# Fitting a helical minibinder to Protein C10

How can a binder cover an oily surface while satisfying the charged groups around it? This site on Protein C10, from Ditrysia, sets methionines and aromatic rings beside arginines and other polar side chains, so both shape and charge need attention. All structures and outcomes here are computed predictions, and experiments might show something different.

Target sequence: MASLQSVTVDQVRLILTEIIEALESPDYAPKLDEAKEAAGNEMLKMMQIVFPMVVQIEMETIKRHGFINSREGIVQFTQLVREMERADTEVARLHSQVRAHYLPPVSISSTVDTSL

Starting minibinder, 92 residues: SPEEERERKINEIFLLALIEQSIHKSVEAFAKREGKEELLERFEKLHREFLDALKKADPDDLEGVIKVLREIVRRQFEVFYELVKKVKEDHQ

Structure prediction before any mutation:
Amino acid sequence: MASLQSVTVDQVRLILTEIIEALESPDYAPKLDEAKEAAGNEMLKMMQIVFPMVVQIEMETIKRHGFINSREGIVQFTQLVREMERADTEVARLHSQVRAHYLPPVSISSTVDTSL
Amino acid sequence: SPEEERERKINEIFLLALIEQSIHKSVEAFAKREGKEELLERFEKLHREFLDALKKADPDDLEGVIKVLREIVRRQFEVFYELVKKVKEDHQ
């Protein structure tokens, strides 16, 4: 509860950056890549194997920033991010980078475009 | 235990809701960037079906709820892929 009232845009940017750095770290990125290979191009496997790994990193990161370590905490964080990204393009950009770990990127160079 | 199994199913529904929100955001951002908001209607219909399925969820049949939600999310991804493909074709 205190986290929603005291959380700034700068803190949300920091949290999202830490999530991205953890997902892309030398200690974790190979595990995530292995999971992505196991899922292949099947969306249901991506949702069942890869996405929970991303959510766990999100929950661990927001816990260090004072959010409750539970489904409630990640729901609160996600709602806060959604509210802030409407007014802050950097939050929106960072959030898009997190999503790119389990959804096709929507950039001009997306893998979906190259597979055609 | 029965309680552990129920918690596992609730967690699965929670994860499905989170990823559905992520897909919705990605499709919305892509369509807006590409000026293809008219193609969003098929996705928005599936989004409403997802929300309706959650609202009508039978607390005594969580596995059935999970199966319905998984299928809706799978179809949402298909619509997303079709949207990307149509945009690419229009650029040719």

The binder meets the target with its first and third helices. Each trial makes one or more swaps in the reference, meaning the best design so far, and is judged against it.

## Trial 1: p.Leu15Gly/p.Arg33Trp

What does p.Leu15Gly/p.Arg33Trp do to affinity for the target?

Result: It reduces predicted affinity, and the start remains the reference. Binder Leu15 originally rests against target Phe51, Pro52 and Val55, while binder Arg33 grazes target Ile108. The variant cannot be placed reliably, so its contacts are unknown. Glycine removes a hydrophobic side chain and may loosen the first helix, but either swap could be responsible.

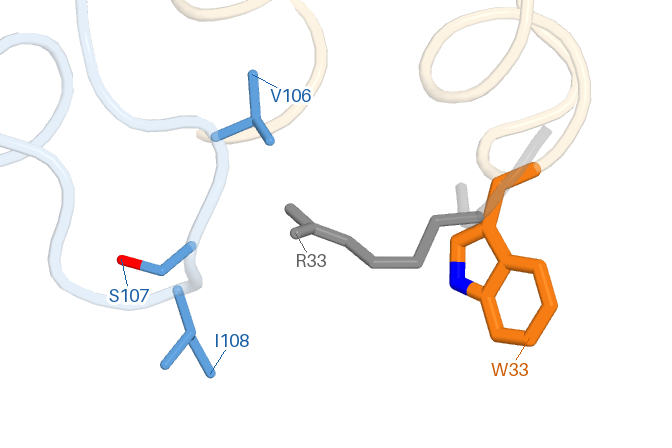
Binder p.Arg33Trp is overlaid on the reference pose, with the old side chain gray, the new one orange, and target Val106, Ser107 and Ile108 blue. Only one of the repeated predictions is pictured each time, with dashes for its possible hydrogen bonds; the discussion ignores those that don't recur across predictions.

## Trial 2: p.Arg33Ser

If p.Arg33Ser were the only difference from the reference, would binding remain the same?

Result: Yes, predicted binding is about the same, and the swap is dropped. A glancing contact with target Ile108 gives way to one with Ser107, and binder Phe80 meets target Pro104. The long arginine appears to contribute little here.

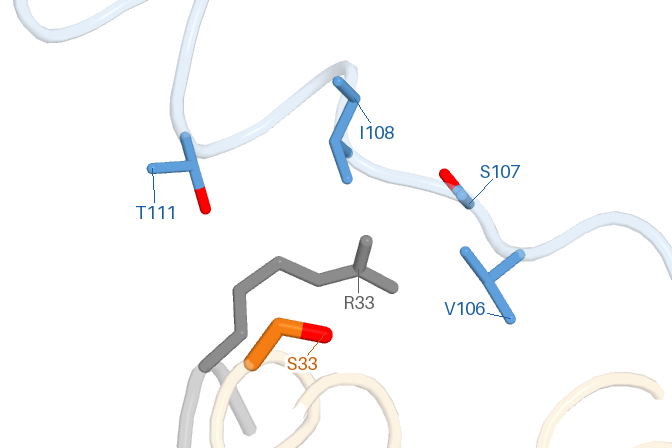
Binder p.Arg33Ser is shown with target Val106, Ser107, Ile108 and Thr111.

## Trial 3: p.Ile19Phe

Would you expect p.Ile19Phe to help this binder engage the target?

Result: Yes, it is predicted to help greatly, and the variant becomes the reference. On the first helix, isoleucine contacts target Met47, Phe51 and Tyr102. Phenylalanine keeps these and also reaches Met43 and Leu103. Its broad ring probably fills this hydrophobic pocket better, outweighing the contacts that binder Ser22 and Phe77 lose with target Arg99 and Pro104, respectively.

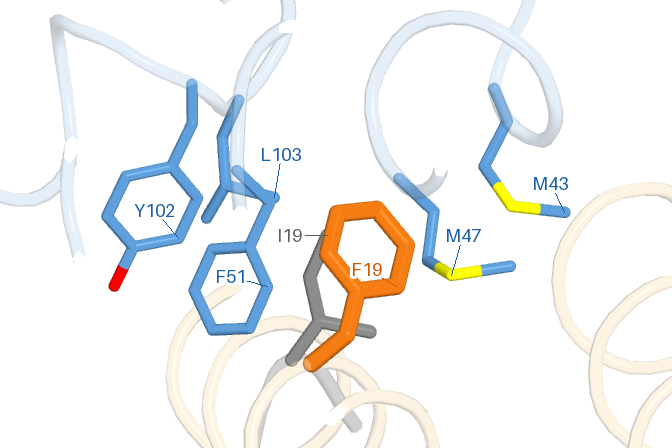
Binder p.Ile19Phe is shown with target Met43, Met47, Phe51, Tyr102 and Leu103.

## Trial 4: p.Phe19Ala

What is the likely effect of p.Phe19Ala?

Result: A large loss in predicted binding, so binder Phe19 stays. Alanine retains target Met47 and Phe51 but cannot reach Met43, Tyr102 or Leu103. Other binder contacts rearrange around target Met47, apparently without making up for the missing ring.

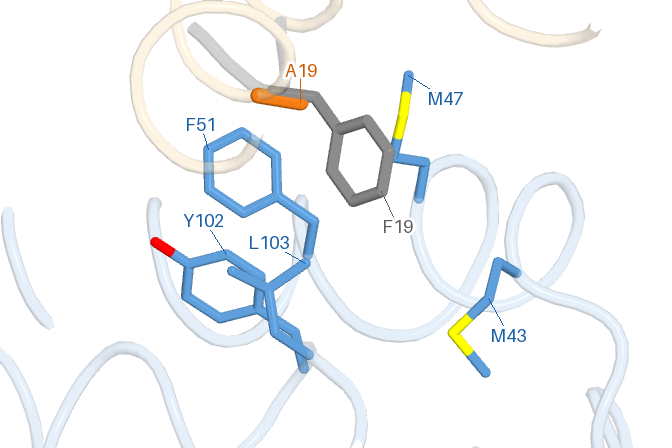
Binder p.Phe19Ala appears among target Met43, Met47, Phe51, Tyr102 and Leu103.

## Trial 5: p.Phe77Ala

Does the p.Phe77Ala variant retain less affinity than the reference?

Result: No, it is predicted to hold more, and it becomes the reference. This third-helix position touches target Met43 with either side chain, but with alanine, binder Phe80 reaches that methionine too. Removing bulk may let the helix settle more comfortably against the target.

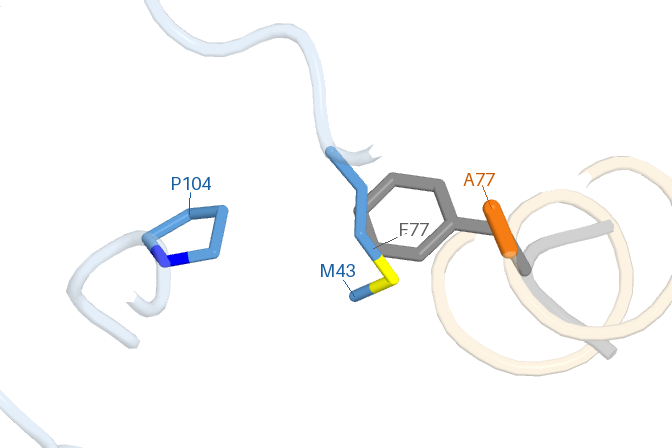
Binder p.Phe77Ala is shown with target Met43 and Pro104.

## Trial 6: p.Phe14Tyr/p.Leu15Val

Does p.Phe14Tyr/p.Leu15Val improve binding, or is it a liability?

Result: It is a major predicted liability, and neither swap is kept. Binder Tyr14 stays against target Arg71 but trades Ile74 for Val75. Binder Val15 keeps target Phe51 while losing Pro52 and Val55. New contacts, including a hydrogen bond from binder Asn11 to target Arg71, do not compensate. Valine's shorter reach is a plausible cause, though tyrosine's added hydroxyl could also be costly.

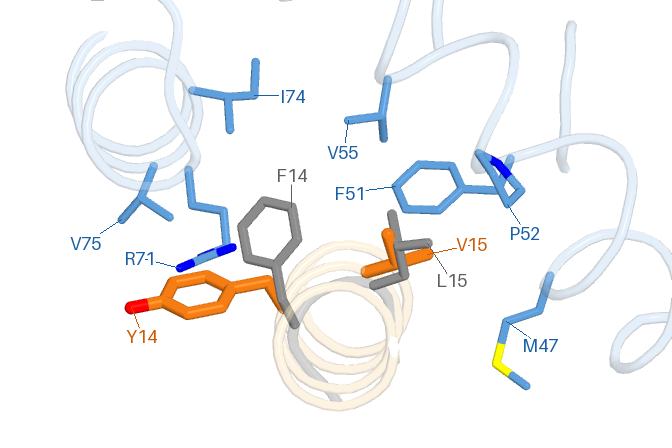
Binder p.Phe14Tyr/p.Leu15Val appears with target residues including Phe51, Pro52, Val55, Arg71, Ile74 and Val75.

## Trial 7: p.Ser26Val

What does p.Ser26Val do to affinity?

Result: It raises predicted affinity and is carried forward. On the first helix, serine hydrogen-bonds to target Arg99 and the backbone of Leu116. Valine gives up those bonds and leans on target Leu103, while binder Lys88 gains target Ile108. Covering nonpolar surface may be worth more here than hydrogen bonds for which water competes.

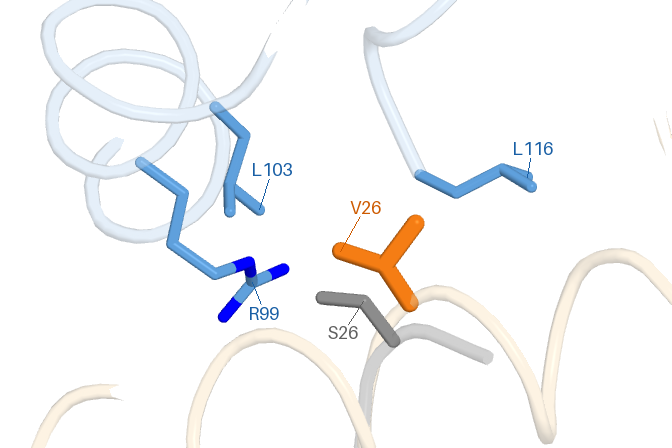
Binder p.Ser26Val is shown with target Arg99, Leu103 and Leu116.

## Trial 8: p.Ala29Gly

With p.Ala29Gly as the only change, would binding remain the same?

Result: Yes, modelled binding is roughly unchanged, and alanine stays. Glycine loses alanine's contact with target Leu116 and finds no lasting replacement. Binder Phe30 also leaves that leucine, suggesting that these contacts add little.

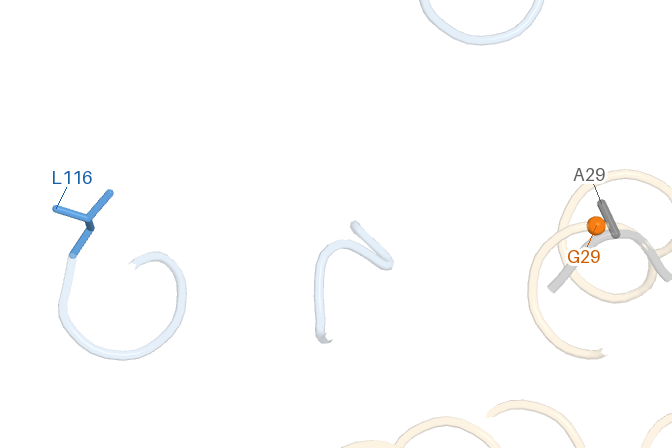
Binder p.Ala29Gly is shown with target Leu116.

## Trial 9: p.Lys25Asp/p.Ala77Gly

Would you expect p.Lys25Asp/p.Ala77Gly to help engagement?

Result: Yes, it is predicted to help, and both swaps enter the reference. Reversing the charge at binder position 25 replaces a salt bridge to target Glu85 with one to Arg82. Binder Gly77 only brushes target Met43, where alanine sits more firmly. Among other shifts, binder Val26 gains target Arg99 and binder Phe80 gains target Pro104. Aspartate may suit the nearby arginines, or glycine may let the third helix adjust, but the trial cannot separate these explanations.

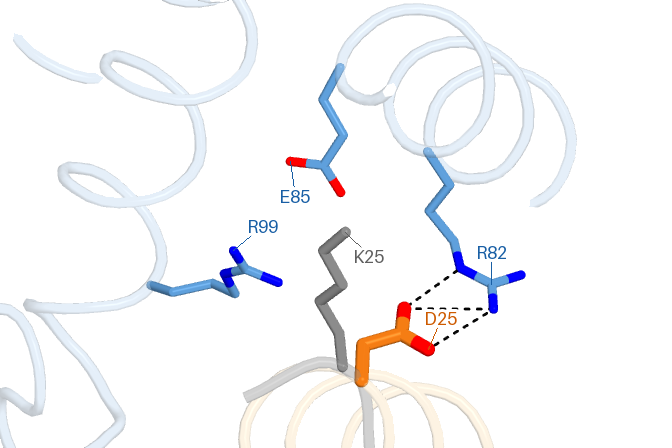
Binder p.Lys25Asp appears with target Arg82, Glu85 and Arg99.

## Trial 10: p.Phe30Leu/p.Gln76Leu

What is the likely effect of p.Phe30Leu/p.Gln76Leu?

Result: No real change in predicted binding, so the reference stands. Binder Leu30 contacts target Val106 as phenylalanine does, suggesting that a ring is unnecessary there. Binder position 76 makes no persistent contact with the target before or after.

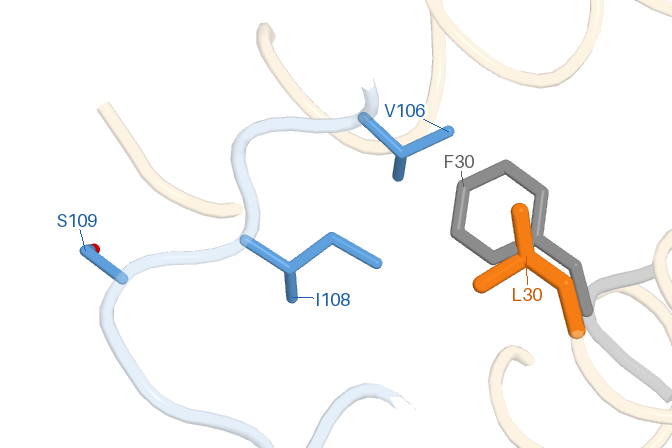
Binder p.Phe30Leu is shown with target Val106, Ile108 and Ser109.

## Trial 11: p.Tyr81Arg

Does the p.Tyr81Arg variant retain less affinity than the reference?

Result: No, its computed affinity is about the same, and the swap is set aside. On the third helix, tyrosine lies against target Asn41, Met43 and Pro104, whereas arginine finds no stable partner on the target. The contacts do not explain why this loss is tolerated.

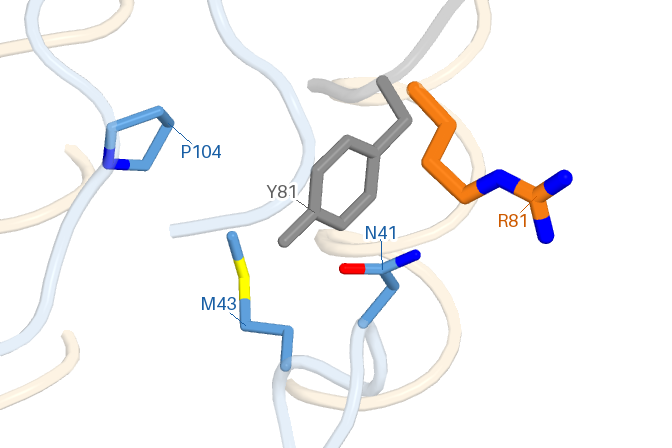
Binder p.Tyr81Arg appears with target Asn41, Met43 and Pro104.

## Trial 12: p.Leu18Glu

Does p.Leu18Glu improve binding, or is it a liability?

Result: Neither; it is predicted to be about neutral, and leucine stays. Both side chains touch target Phe51, and binder Phe14 and Phe19 pick up target Val55 and Met46, respectively. Glutamate's carbon stem may preserve the contact while its charge stays in water.

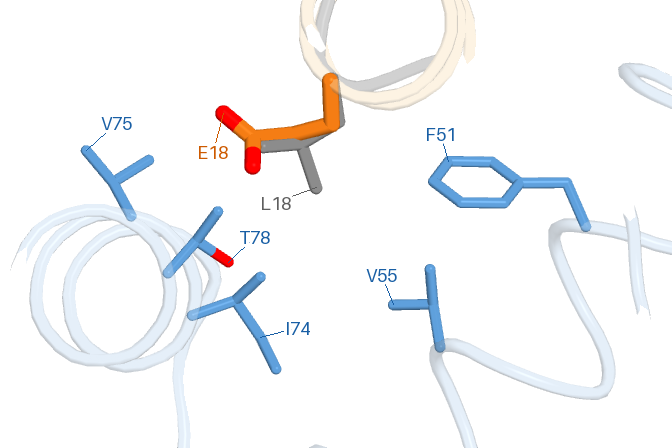
Binder p.Leu18Glu is shown with target Phe51, Val55, Ile74, Val75 and Thr78.

## Trial 13: p.Tyr81Ile

What does p.Tyr81Ile do to affinity?

Result: It leaves predicted affinity essentially alone and is not kept. Tyrosine's contacts with target Asn41, Met43 and Pro104 shrink to a light touch on Asn41. Together with the arginine variant, this suggests that binder Tyr81 is dispensable.

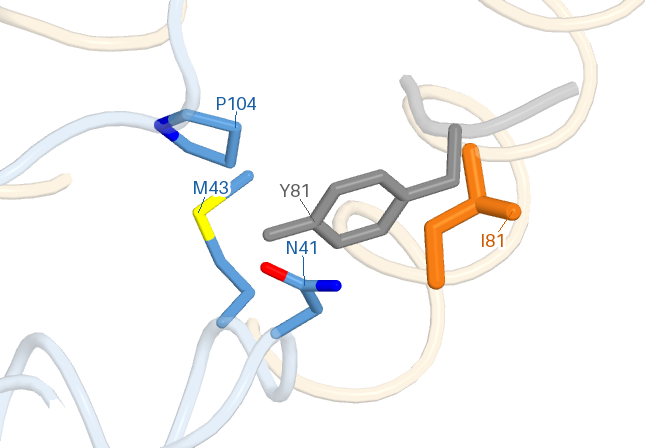
Binder p.Tyr81Ile appears with target Asn41, Met43 and Pro104.

## Trial 14: p.Ile23Ser

If p.Ile23Ser were the only difference, would binding remain the same?

Result: Yes, predicted binding is much the same, and the reference stands. Isoleucine nestles against target Met43 and Leu103, which serine merely skims. Binder Val87 and His91 gain target Ile108, possibly offsetting the loss.

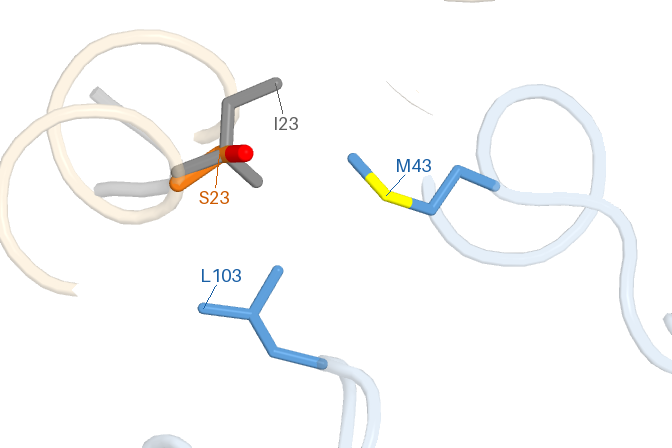
Binder p.Ile23Ser is shown with target Met43 and Leu103.

## Trial 15: p.Leu15Val/p.Phe19Leu

Would you expect p.Leu15Val/p.Phe19Leu to help the binder engage?

Result: No, it is predicted to hinder engagement severely, and both swaps are dropped. Binder Val15 retains target Phe51 and Pro52 but loses Val55. Binder Leu19 retains target Met47, Phe51 and Tyr102 but loses Met43 and Leu103. Both positions remain hydrophobic, so size and shape probably matter, although each swap's share is unknown.

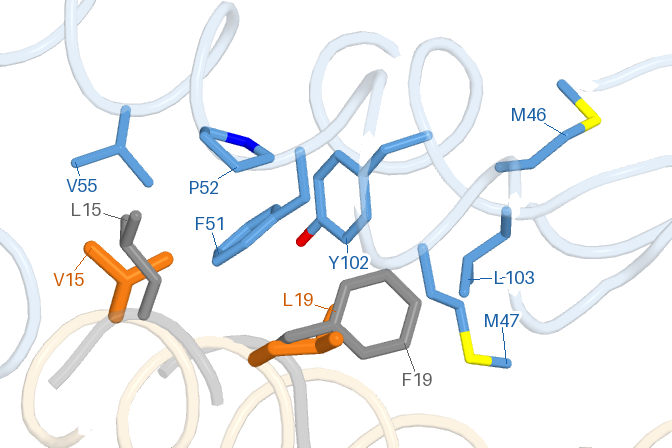
Binder p.Leu15Val/p.Phe19Leu appears with target residues including Met47, Phe51, Pro52, Val55, Tyr102 and Leu103.

## Trial 16: p.Gln21Ser/p.Ile23Trp

What is the likely effect of p.Gln21Ser/p.Ile23Trp?

Result: Little change in modelled binding, so neither swap is kept. Binder Ser21 loses glutamine's hydrogen bonds to target Gln79 and Arg82, keeping only faint contact with the latter. Binder Trp23 meets target Met43 and Leu103 as isoleucine does, while binder Tyr81 loses its packing. Both positions may be tolerant, or opposing effects may cancel.

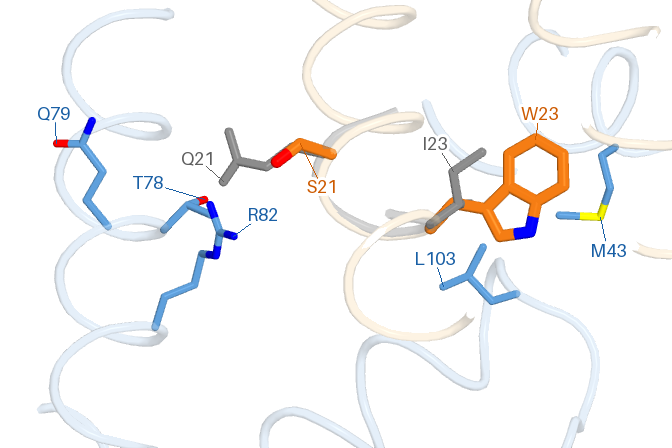
Binder p.Gln21Ser/p.Ile23Trp is shown with target Met43, Thr78, Gln79, Arg82 and Leu103.

## What this target wants from a binder

The best design comes from trial 9 and carries p.Ile19Phe/p.Lys25Asp/p.Ser26Val/p.Phe77Gly relative to the start. Its predicted binding is far better, and its interface is modelled with confidence.

Final sequence: SPEEERERKINEIFLLALFEQSIHDVVEAFAKREGKEELLERFEKLHREFLDALKKADPDDLEGVIKVLREIVRRQGEVFYELVKKVKEDHQ

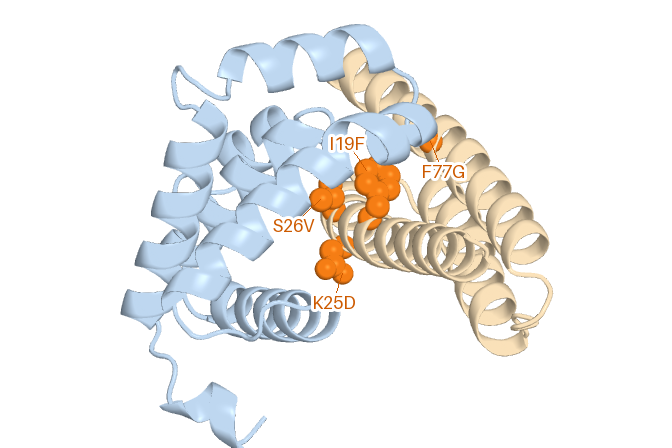
The final complex shows the target in pale blue and the binder in pale orange, with side chains that differ from the start as orange spheres.

The predictions favor an interface carried by the binder's first helix. The clearest preference is phenylalanine at position 19, among target Met43, Met47, Phe51, Tyr102 and Leu103. Binder Leu15, spanning target Phe51, Pro52 and Val55, also looks worth preserving: every variant replacing it fares worse, though each carries a second swap. At binder position 26, nonpolar valine is favored over serine.

On the third helix, the predictions favor a small residue at position 77, beside target Met43. Glycine there and binder Asp25, facing target Arg82, are supported only as a pair. Binder positions 18, 23, 29, 30 and 81 tolerate the swaps tried. The changes to avoid are shrinking the hydrophobic side chains at binder positions 15 and 19, and returning a bulky ring to position 77.